Substitutions in an antibody Fv designed against TerB

The target was the tellurium resistance protein TerB from Pseudomonas.

Target sequence: MVSETSELLVTLDKLILSLKCTGKTGPAEFFAKKSIELQAGGTADAALQGLSTCIAIAQYGDFTFSEERLLEAVVEAAIRGRN

Starting Fv, numbered sequentially along each chain: VH: QVQLVQSGAEVKKPGSSVKVSCKASGGSFSSQAYSWVRQAPGQGLEWMGGIFLPFGTANYAQKFQGRVTITADESTSTAYMELSSLRSEDTAVYYCARNNLKSNALEFWGQGTLVTVSS VL: DIVMTQSPDSLAVSLGERATINCKSSQSLLDSIRPLYKLAWYQQKPGQPPKLLIYWASTRASGVPDRFSGSGSGTDFTLTISSLQAEDVAVYYCQQTLGSTSTFGQGTKVEIK

Modelled complex:
């Protein structure tokens, strides 16, 4: 059984990997920190909230088309996980 | 309350550079986005660029690409905008503003810094 | 860059009457995930920095009076002041907040007739 948190973490991993491969270390570090926070009991709710509302930050990251699609999936999964 | 306090007015010669500071208080600096907007006398607002500190990246309007550099110093909670190769057309009030991260709208504004470029 | 065009350039309205300002973008401002438009409105009085009025095309910012409303979709947006008051004399700007860069309209000056 794949929980909504597991789906989010998988999608985050795909996004992080792409960002590292395309040389976007600042954005990659940001999402890696969110992945760690999601897996920690004391910070998971705040990380989930932050991810569910972060679509506007795409404009600061110079994402490729595929990275934008992955970010959209991350935000969608985070919204589902909050509800 | 969030407060943005900018450096004082400057008079510059053509061909020189200016660096305007914007000190933030009343919130977490390192998690925010900041924009720079200018307004020439009697003219409208012109977005110059912005920085999202968690990414450490800046984006610039095409008009200013190559002349503007936006940076930040987390230890002093201060954002900077440097404009090089100044011309008389660069005479304006320069504002810093903090973006709302959901809407990207400019929610909090500094008081403005007048930069006058004259020969 | 996305071009933002306001109309009219200036507008004279009697106290208590409706003022309507239009803003048109060169491309859709629809957010890529949520059904909302990345369009903001600002008020600027002489000698002051701009003040945010509206974001997401129609959401009032905190502390903004109910007489200010925003509407529109796609590329066409409207700011309405339902009953103009003396303190509403200002220049109003629209701004697109969608792209990696941002753009303001040229502004609309509102005066008392």
């Amino acid at each position: 059984m794949v929980s909504e948190t597991s789906e989010l973490l998988v999608t985050l991993d795909k996004l992080i990997l792409s960002l590292k491969c395309t040389g976007k270390t600042g954005p990659a570090e940001f999402f890696a920190k969110k992945s760690i926070e999601l897996q920690a009991g004391g910070t998971a709710d705040a990380a989930l909230q932050g991810l569910s509302t972060c679509i506007a930050i795409a404009q600061y990251g110079d994402f490729t088309f595929s990275e934008e699609r992955l970010l959209e999936a991350v935000v969608e999964a985070a919204i589902r996980g909050r509800n | 309350q969030v407060q943005l306090v900018q450096s004082g007015a400057e008079v510059k010669k053509p061909g020189s550079s200016v660096k305007v500071s914007c000190k933030a208080s009343g919130g977490s600096f390192s998690s925010q986005a900041y924009s720079w907007v200018r307004q020439a006398p009697g003219q409208g607002l012109e977005w110059m660029g912005g920085i999202f500190l968690p990414f450490g990246t800046a984006n610039y309007a095409q008009k200013f690409q190559g002349r503007v550099t936006i940076t930040a110093d987390e230890s002093t909670s201060t954002a900077y905008m440097e404009l090089s190769s100044l011309r008389s057309e660069d005479t304006a009030v320069y504002y810093c503003a903090r973006n709302n991260l959901k809407s990207n709208a400019l929610e909090f504004w500094g008081q403005g810094t007048l930069v006058t470029v004259s020969s | 860059d996305i071009v933002m065009t306001q109309s009219p350039d200036s507008l004279a309205v009697s106290l208590g009457e409706r003022a309507t300002i239009n803003c048109k973008s060169s491309q859709s401002l629809l957010d890529s995930i949520r059904p909302l438009y990345k369009l903001a409105w600002y008020q600027q009085k002489p000698g002051q920095p701009p003040k945010l009025l509206i974001y997401w095309a129609s959401t009032r910012a905190s502390g903004v009076p109910d007489r200010f409303s925003g509407s529109g979709s796609g590329t066409d947006f409207t700011l309405t002041i339902s009953s103009l008051q003396a303190e509403d004399v200002a220049v109003y700007y629209c701004q697109q907040t969608l792209g990696s860069t941002s753009t303001f309209g040229q502004g609309t000056k509102v005066e008392i007739k």

All structures and effects on binding were computed rather than measured, with each outcome reflecting a model's assessment of the predicted interface.

1. The first mutant changed D to G at light-chain position 31 of the starting design, which served as the initial reference. The aspartate had only grazed target I55. Predicted stability was essentially unchanged, and the substitution was not kept. Glycine made no steady contact, and light-chain S32 lost its hydrogen bond to target E72 while light-chain R34 settled against target I55. The loss and gain may have offset each other.

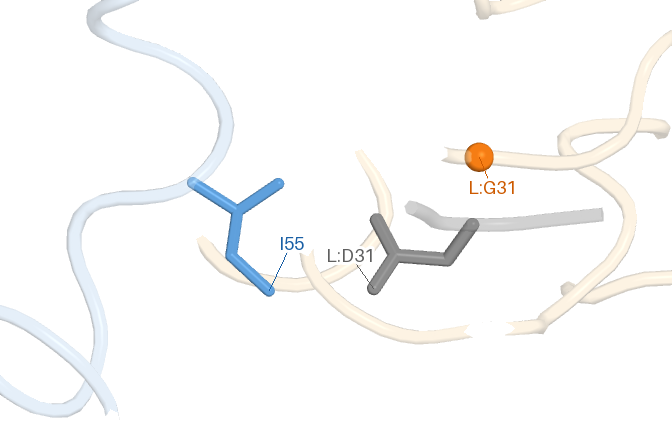
Light-chain D to G at position 31 near target I55, with the old side chain gray, the new one orange and target residues blue. Only one of the repeated predictions is pictured each time, with dashes for its possible hydrogen bonds; the text follows the consensus of the predictions, so the two can differ.

2. The substitution I to Y at light-chain position 33 replaced a side chain that lay against target I55, E72 and V75. It was predicted to leave stability about the same, so the reference stood. Tyrosine kept I55 and E72 and exchanged V75 for A58, while light-chain S32 lost its hydrogen bond to target E72. This helical surface apparently accommodated a ring without rewarding it.

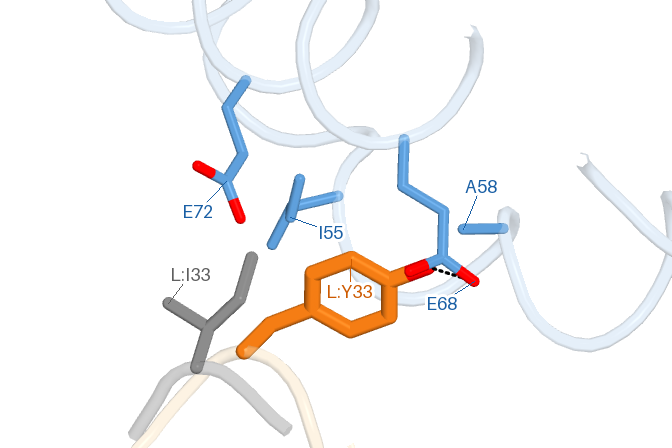
Light-chain I to Y at position 33 with target I55, A58, E68 and E72, the old binder superimposed on the new pose.

3. This mutant carried F to L at heavy-chain position 52, where the phenylalanine rested on target I57 and Y60. The change was predicted to destabilize the complex and was dropped. The mutant could not be placed reliably on the target. Leucine is also hydrophobic, so the size or flat face of the ring probably mattered.

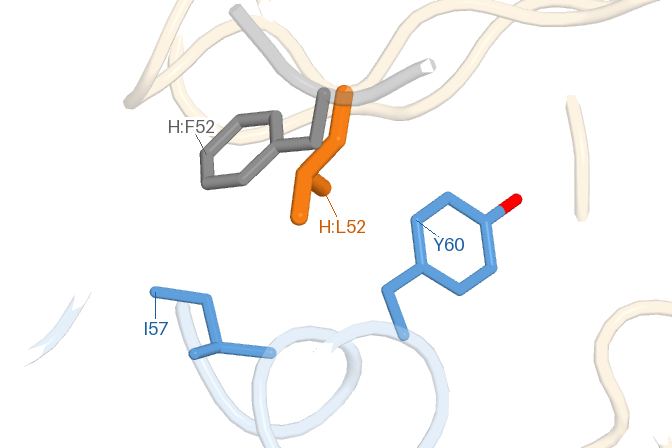
Heavy-chain F to L at position 52, with target I57 and Y60.

4. F to L at heavy-chain position 55 was combined with S to T at light-chain position 32. The phenylalanine had nestled among target P27, F30, I57, Y60, G61 and F63, and the serine had hydrogen-bonded to target E72. The pair was predicted to destabilize the complex and was discarded. No dependable binding geometry emerged. Leucine may have underfilled the largely nonpolar site, although its effect could not be separated from that of threonine.

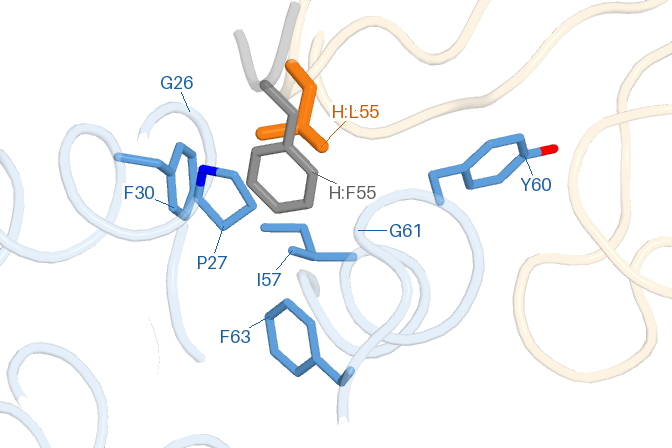
Heavy-chain F to L at position 55, with target P27, F30, I57, Y60 and F63.

5. The next substitution was I to V at light-chain position 33, whose isoleucine contacted target I55, E72 and V75. It was predicted to stabilize the complex, and this mutant became the reference. Valine retained those neighbors and added target E76. Being similarly branched but one carbon smaller, it may have let the CDR-L1 loop fit more closely against the helix.

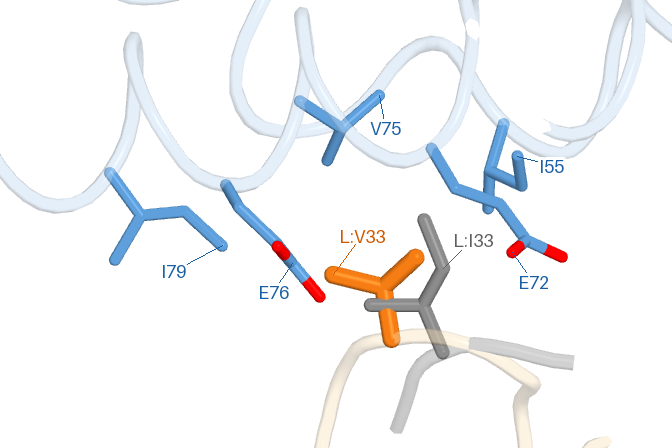
Light-chain I to V at position 33, with target I55, E72, V75, E76 and I79.

6. The heavy chain received F to I at position 52 and N to L at position 59. In the reference, the ring met target F30, I57 and Y60, while the asparagine only brushed target Q59. Strong destabilization was predicted, and neither substitution was kept. The new contacts were uncertain. Loss of aromatic packing was a plausible cause, though placing leucine beside a polar glutamine could have contributed.

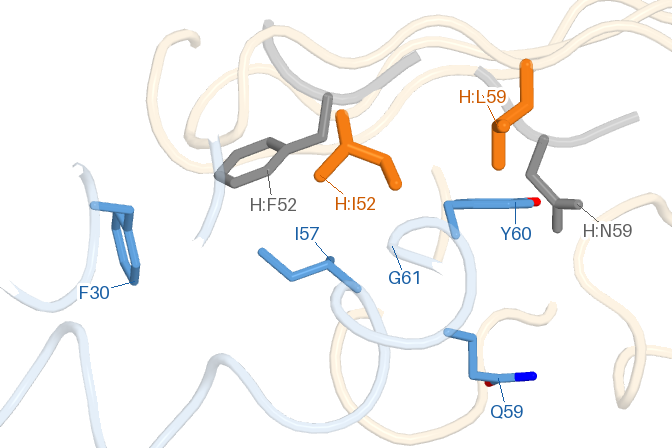
Heavy-chain F to I at position 52 and N to L at position 59, with target F30, I57, Q59 and Y60.

7. This mutant paired G to R at heavy-chain position 50 with F to A at heavy-chain position 55. The glycine lay at the edge of target Y60, and the phenylalanine covered the patch around target F30, Y60 and F63. Together they were predicted to destabilize the complex greatly, leaving the reference in place. The mutant had no reliable orientation. Alanine presumably left a gap and arginine may have crowded Y60, but neither was tested alone.

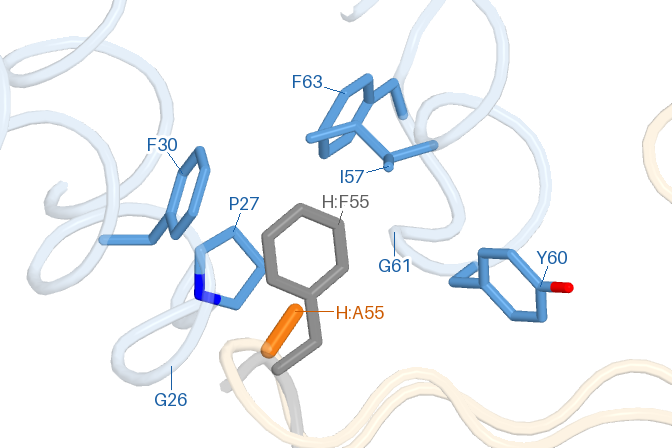
Heavy-chain F to A at position 55, superimposed on the earlier pose, with target P27, F30, I57, Y60 and F63.

8. I to L at position 51 and L to N at position 101 were made together in the heavy chain. The original contacts were marginal, from isoleucine to target Y60 and from leucine to target T53, A56 and I57. The complex was predicted to be much less stable, and the pair was set aside. Its interface could not be modelled with confidence. Such light contacts did not explain so large an effect, which may have arisen from altered loop shape.

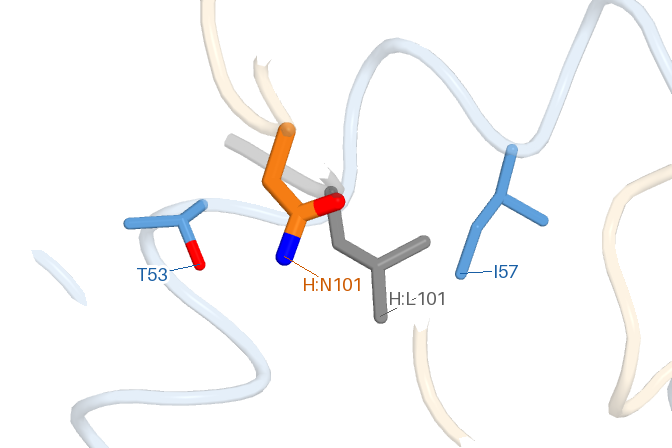
Heavy-chain L to N at position 101, with target T53 and I57.

9. F to L at heavy-chain position 52 was now tested in the reference containing light-chain V33, where the ring touched target F30, I57 and Y60. It was predicted to destabilize the complex strongly and was not retained. Again no trustworthy placement was found. As a lone substitution, it supported the inference that this site favored an aromatic ring over a smaller aliphatic group.

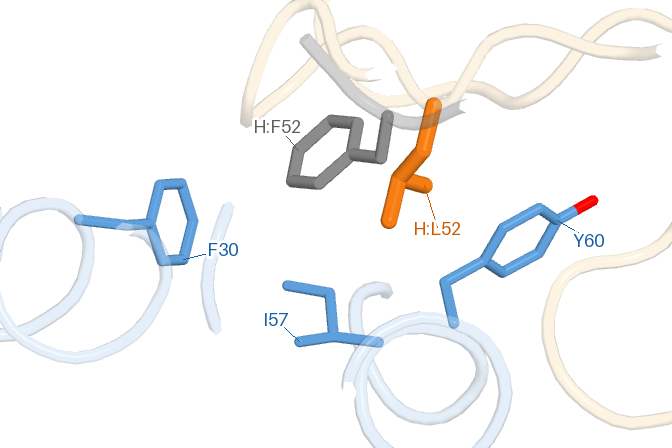
Heavy-chain F to L at position 52, with target F30, I57 and Y60.

10. In the heavy chain, S to R at position 30 accompanied Q to N at position 32. Neither original residue had a steady target contact. The substitutions were predicted to destabilize the complex, and the reference was retained. The bound arrangement was uncertain, and the contacts offered no explanation.

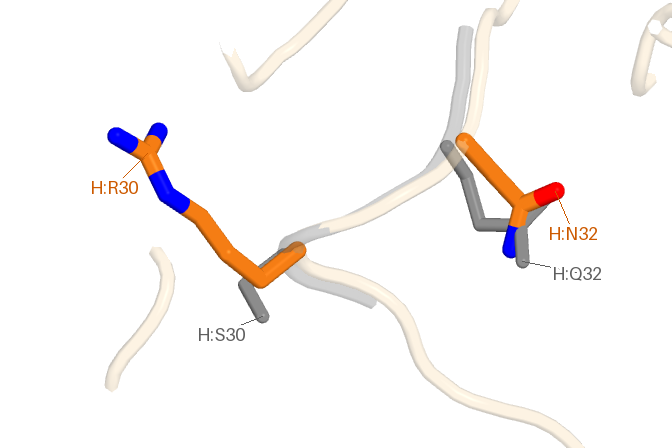
Heavy-chain S to R at position 30 and Q to N at position 32, with no target residue close enough to draw.

11. The substitution R to K at light-chain position 34 replaced an arginine that leaned on target I79. It was predicted to destabilize the complex severely and was rejected. No contacts could be confidently assigned to lysine. Because the positive charge was preserved, arginine's longer reach or flat guanidinium group may have been important, either for packing or for loop shape.

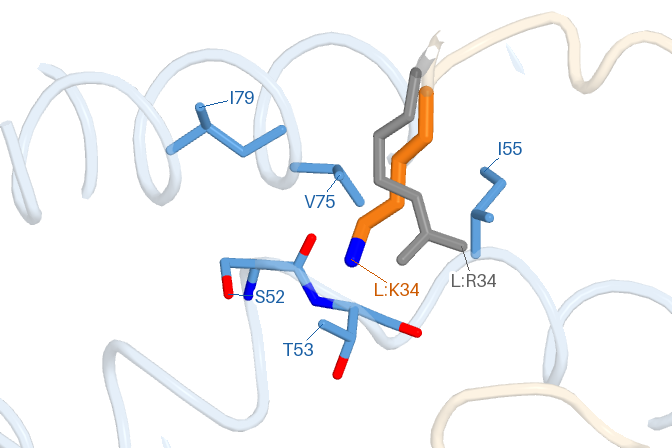
Light-chain R to K at position 34, superimposed on the earlier pose, with target S52, T53, I55, V75 and I79.

12. This mutant combined F to I at heavy-chain position 52 with N to T at heavy-chain position 59. The phenylalanine adjoined target F30, I57 and Y60, and the asparagine skimmed target Q59. A large destabilization was predicted, so the reference stayed. The binding geometry was unresolved. A polar residue at position 59 had fared much as leucine did, pointing toward the shared loss of the ring without isolating it.

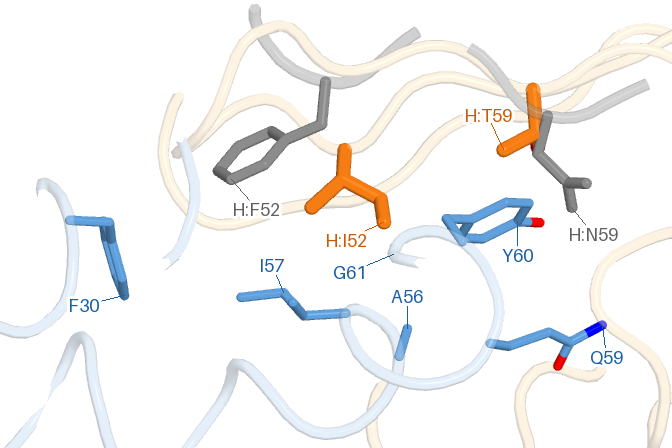
Heavy-chain F to I at position 52 and N to T at position 59, with target F30, I57, Q59 and Y60.

13. N to Q at heavy-chain position 99 was paired with K to R at light-chain position 38. The asparagine had hydrogen-bonded to target Y60, and the lysine had lightly contacted target I55 and A56. The pair was predicted to stabilize the complex, and both entered the reference. Glutamine kept the bond to Y60, packed against it and also bonded to target Q59, while arginine's contacts remained marginal. Heavy-chain N104 exchanged its hydrogen bond to target Y60 for one to the backbone of target A56. Glutamine's extra reach may have helped, but a contribution from arginine could not be excluded.

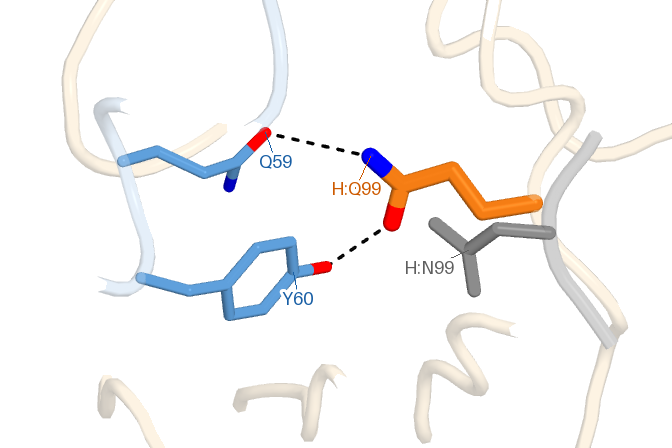
Heavy-chain N to Q at position 99, with target Q59 and Y60.

14. The heavy chain received G to Q at position 50 and I to T at position 51, both sites of glancing contact with target Y60. The mutant was predicted to destabilize the complex greatly and was not carried forward. The new glutamine pressed against Y60, whereas threonine made no steady contact. Hydrogen bonds formed between heavy-chain N104 and target Y60, and between the light-chain T97 backbone and target Q59. However, heavy-chain F52 lost contact with target F30, and heavy-chain N59 and Q99 lost their bonds to target Q59. Added bulk at position 50 may have displaced better interactions, although threonine could also have altered the loop.

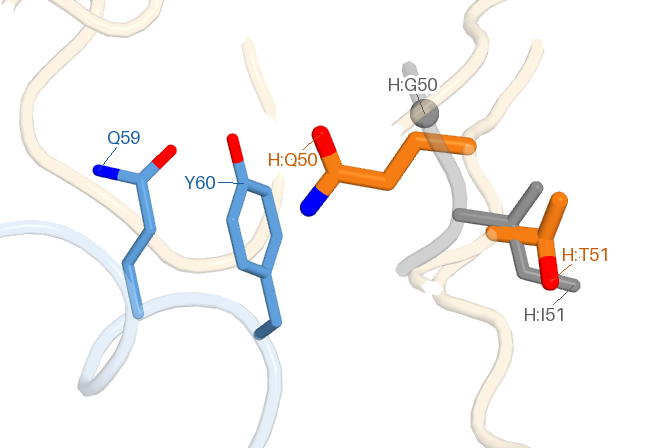
Heavy-chain G to Q at position 50 and I to T at position 51, with target Q59 and Y60.

15. Q to D at position 99 was combined with S to L at position 103 in the heavy chain. The glutamine had hydrogen-bonded to target Q59 and Y60 and lain against Y60, while the serine had no steady contact. The substitutions were predicted to stabilize the complex, giving a new reference. Aspartate kept only the bond to Y60, and leucine made no lasting target contact. Heavy-chain L101 gained packing against target Y60, while heavy-chain N104 lost its contacts with target A56 and its bond to target Q59. A shift of CDR-H3 toward nonpolar packing may have outweighed the lost bonds, but neither substitution could be credited alone.

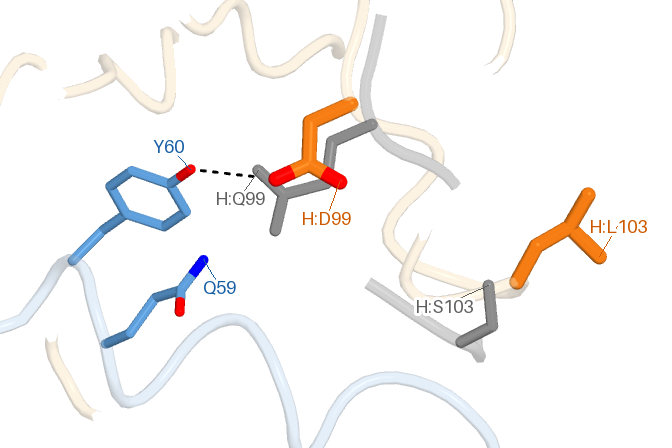
Heavy-chain Q to D at position 99 and S to L at position 103, with target Q59 and Y60.

Mutant 15 was the best design overall, carrying heavy-chain D99 and L103 and light-chain V33 and R38. Its complex was predicted to be far more stable than the starting one, and its interface was modelled with moderate confidence.

Final Fv: VH: QVQLVQSGAEVKKPGSSVKVSCKASGGSFSSQAYSWVRQAPGQGLEWMGGIFLPFGTANYAQKFQGRVTITADESTSTAYMELSSLRSEDTAVYYCARDNLKLNALEFWGQGTLVTVSS VL: DIVMTQSPDSLAVSLGERATINCKSSQSLLDSVRPLYRLAWYQQKPGQPPKLLIYWASTRASGVPDRFSGSGSGTDFTLTISSLQAEDVAVYYCQQTLGSTSTFGQGTKVEIK

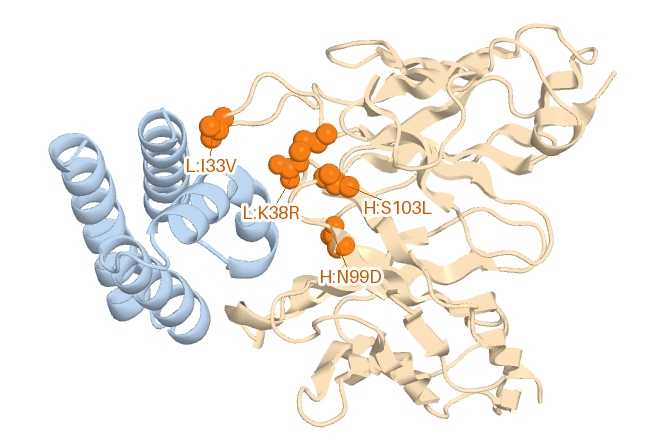
The final complex, with the target pale blue, the binder pale orange and side chains that differ from the start as orange spheres.

The predictions favored a binder that surrounded target Y60 and covered the neighboring nonpolar patch at F30 and I57. Phenylalanines at heavy-chain positions 52 and 55 supplied much of this packing, with the clearest evidence at 52, supported by heavy-chain A33, P54 and L101. Heavy-chain T57 and N59 hydrogen-bonded to the target backbone, and every polar side chain tried at heavy-chain position 99 bonded to Y60. Aspartate fared best there, though only tested alongside heavy-chain L103.

On the light chain, the predictions favored a compact valine at position 33 against target I55, E72 and E76, and arginine over lysine at position 34. Light-chain S32 supplied a hydrogen bond to target E72, and light-chain R38 rested on target A56. The predictions disfavored mutants that replaced either heavy-chain phenylalanine with a smaller aliphatic residue. On the evidence of paired substitutions only, they also disfavored enlarging heavy-chain G50, changing heavy-chain I51, making heavy-chain L101 polar or altering heavy-chain S30 and Q32.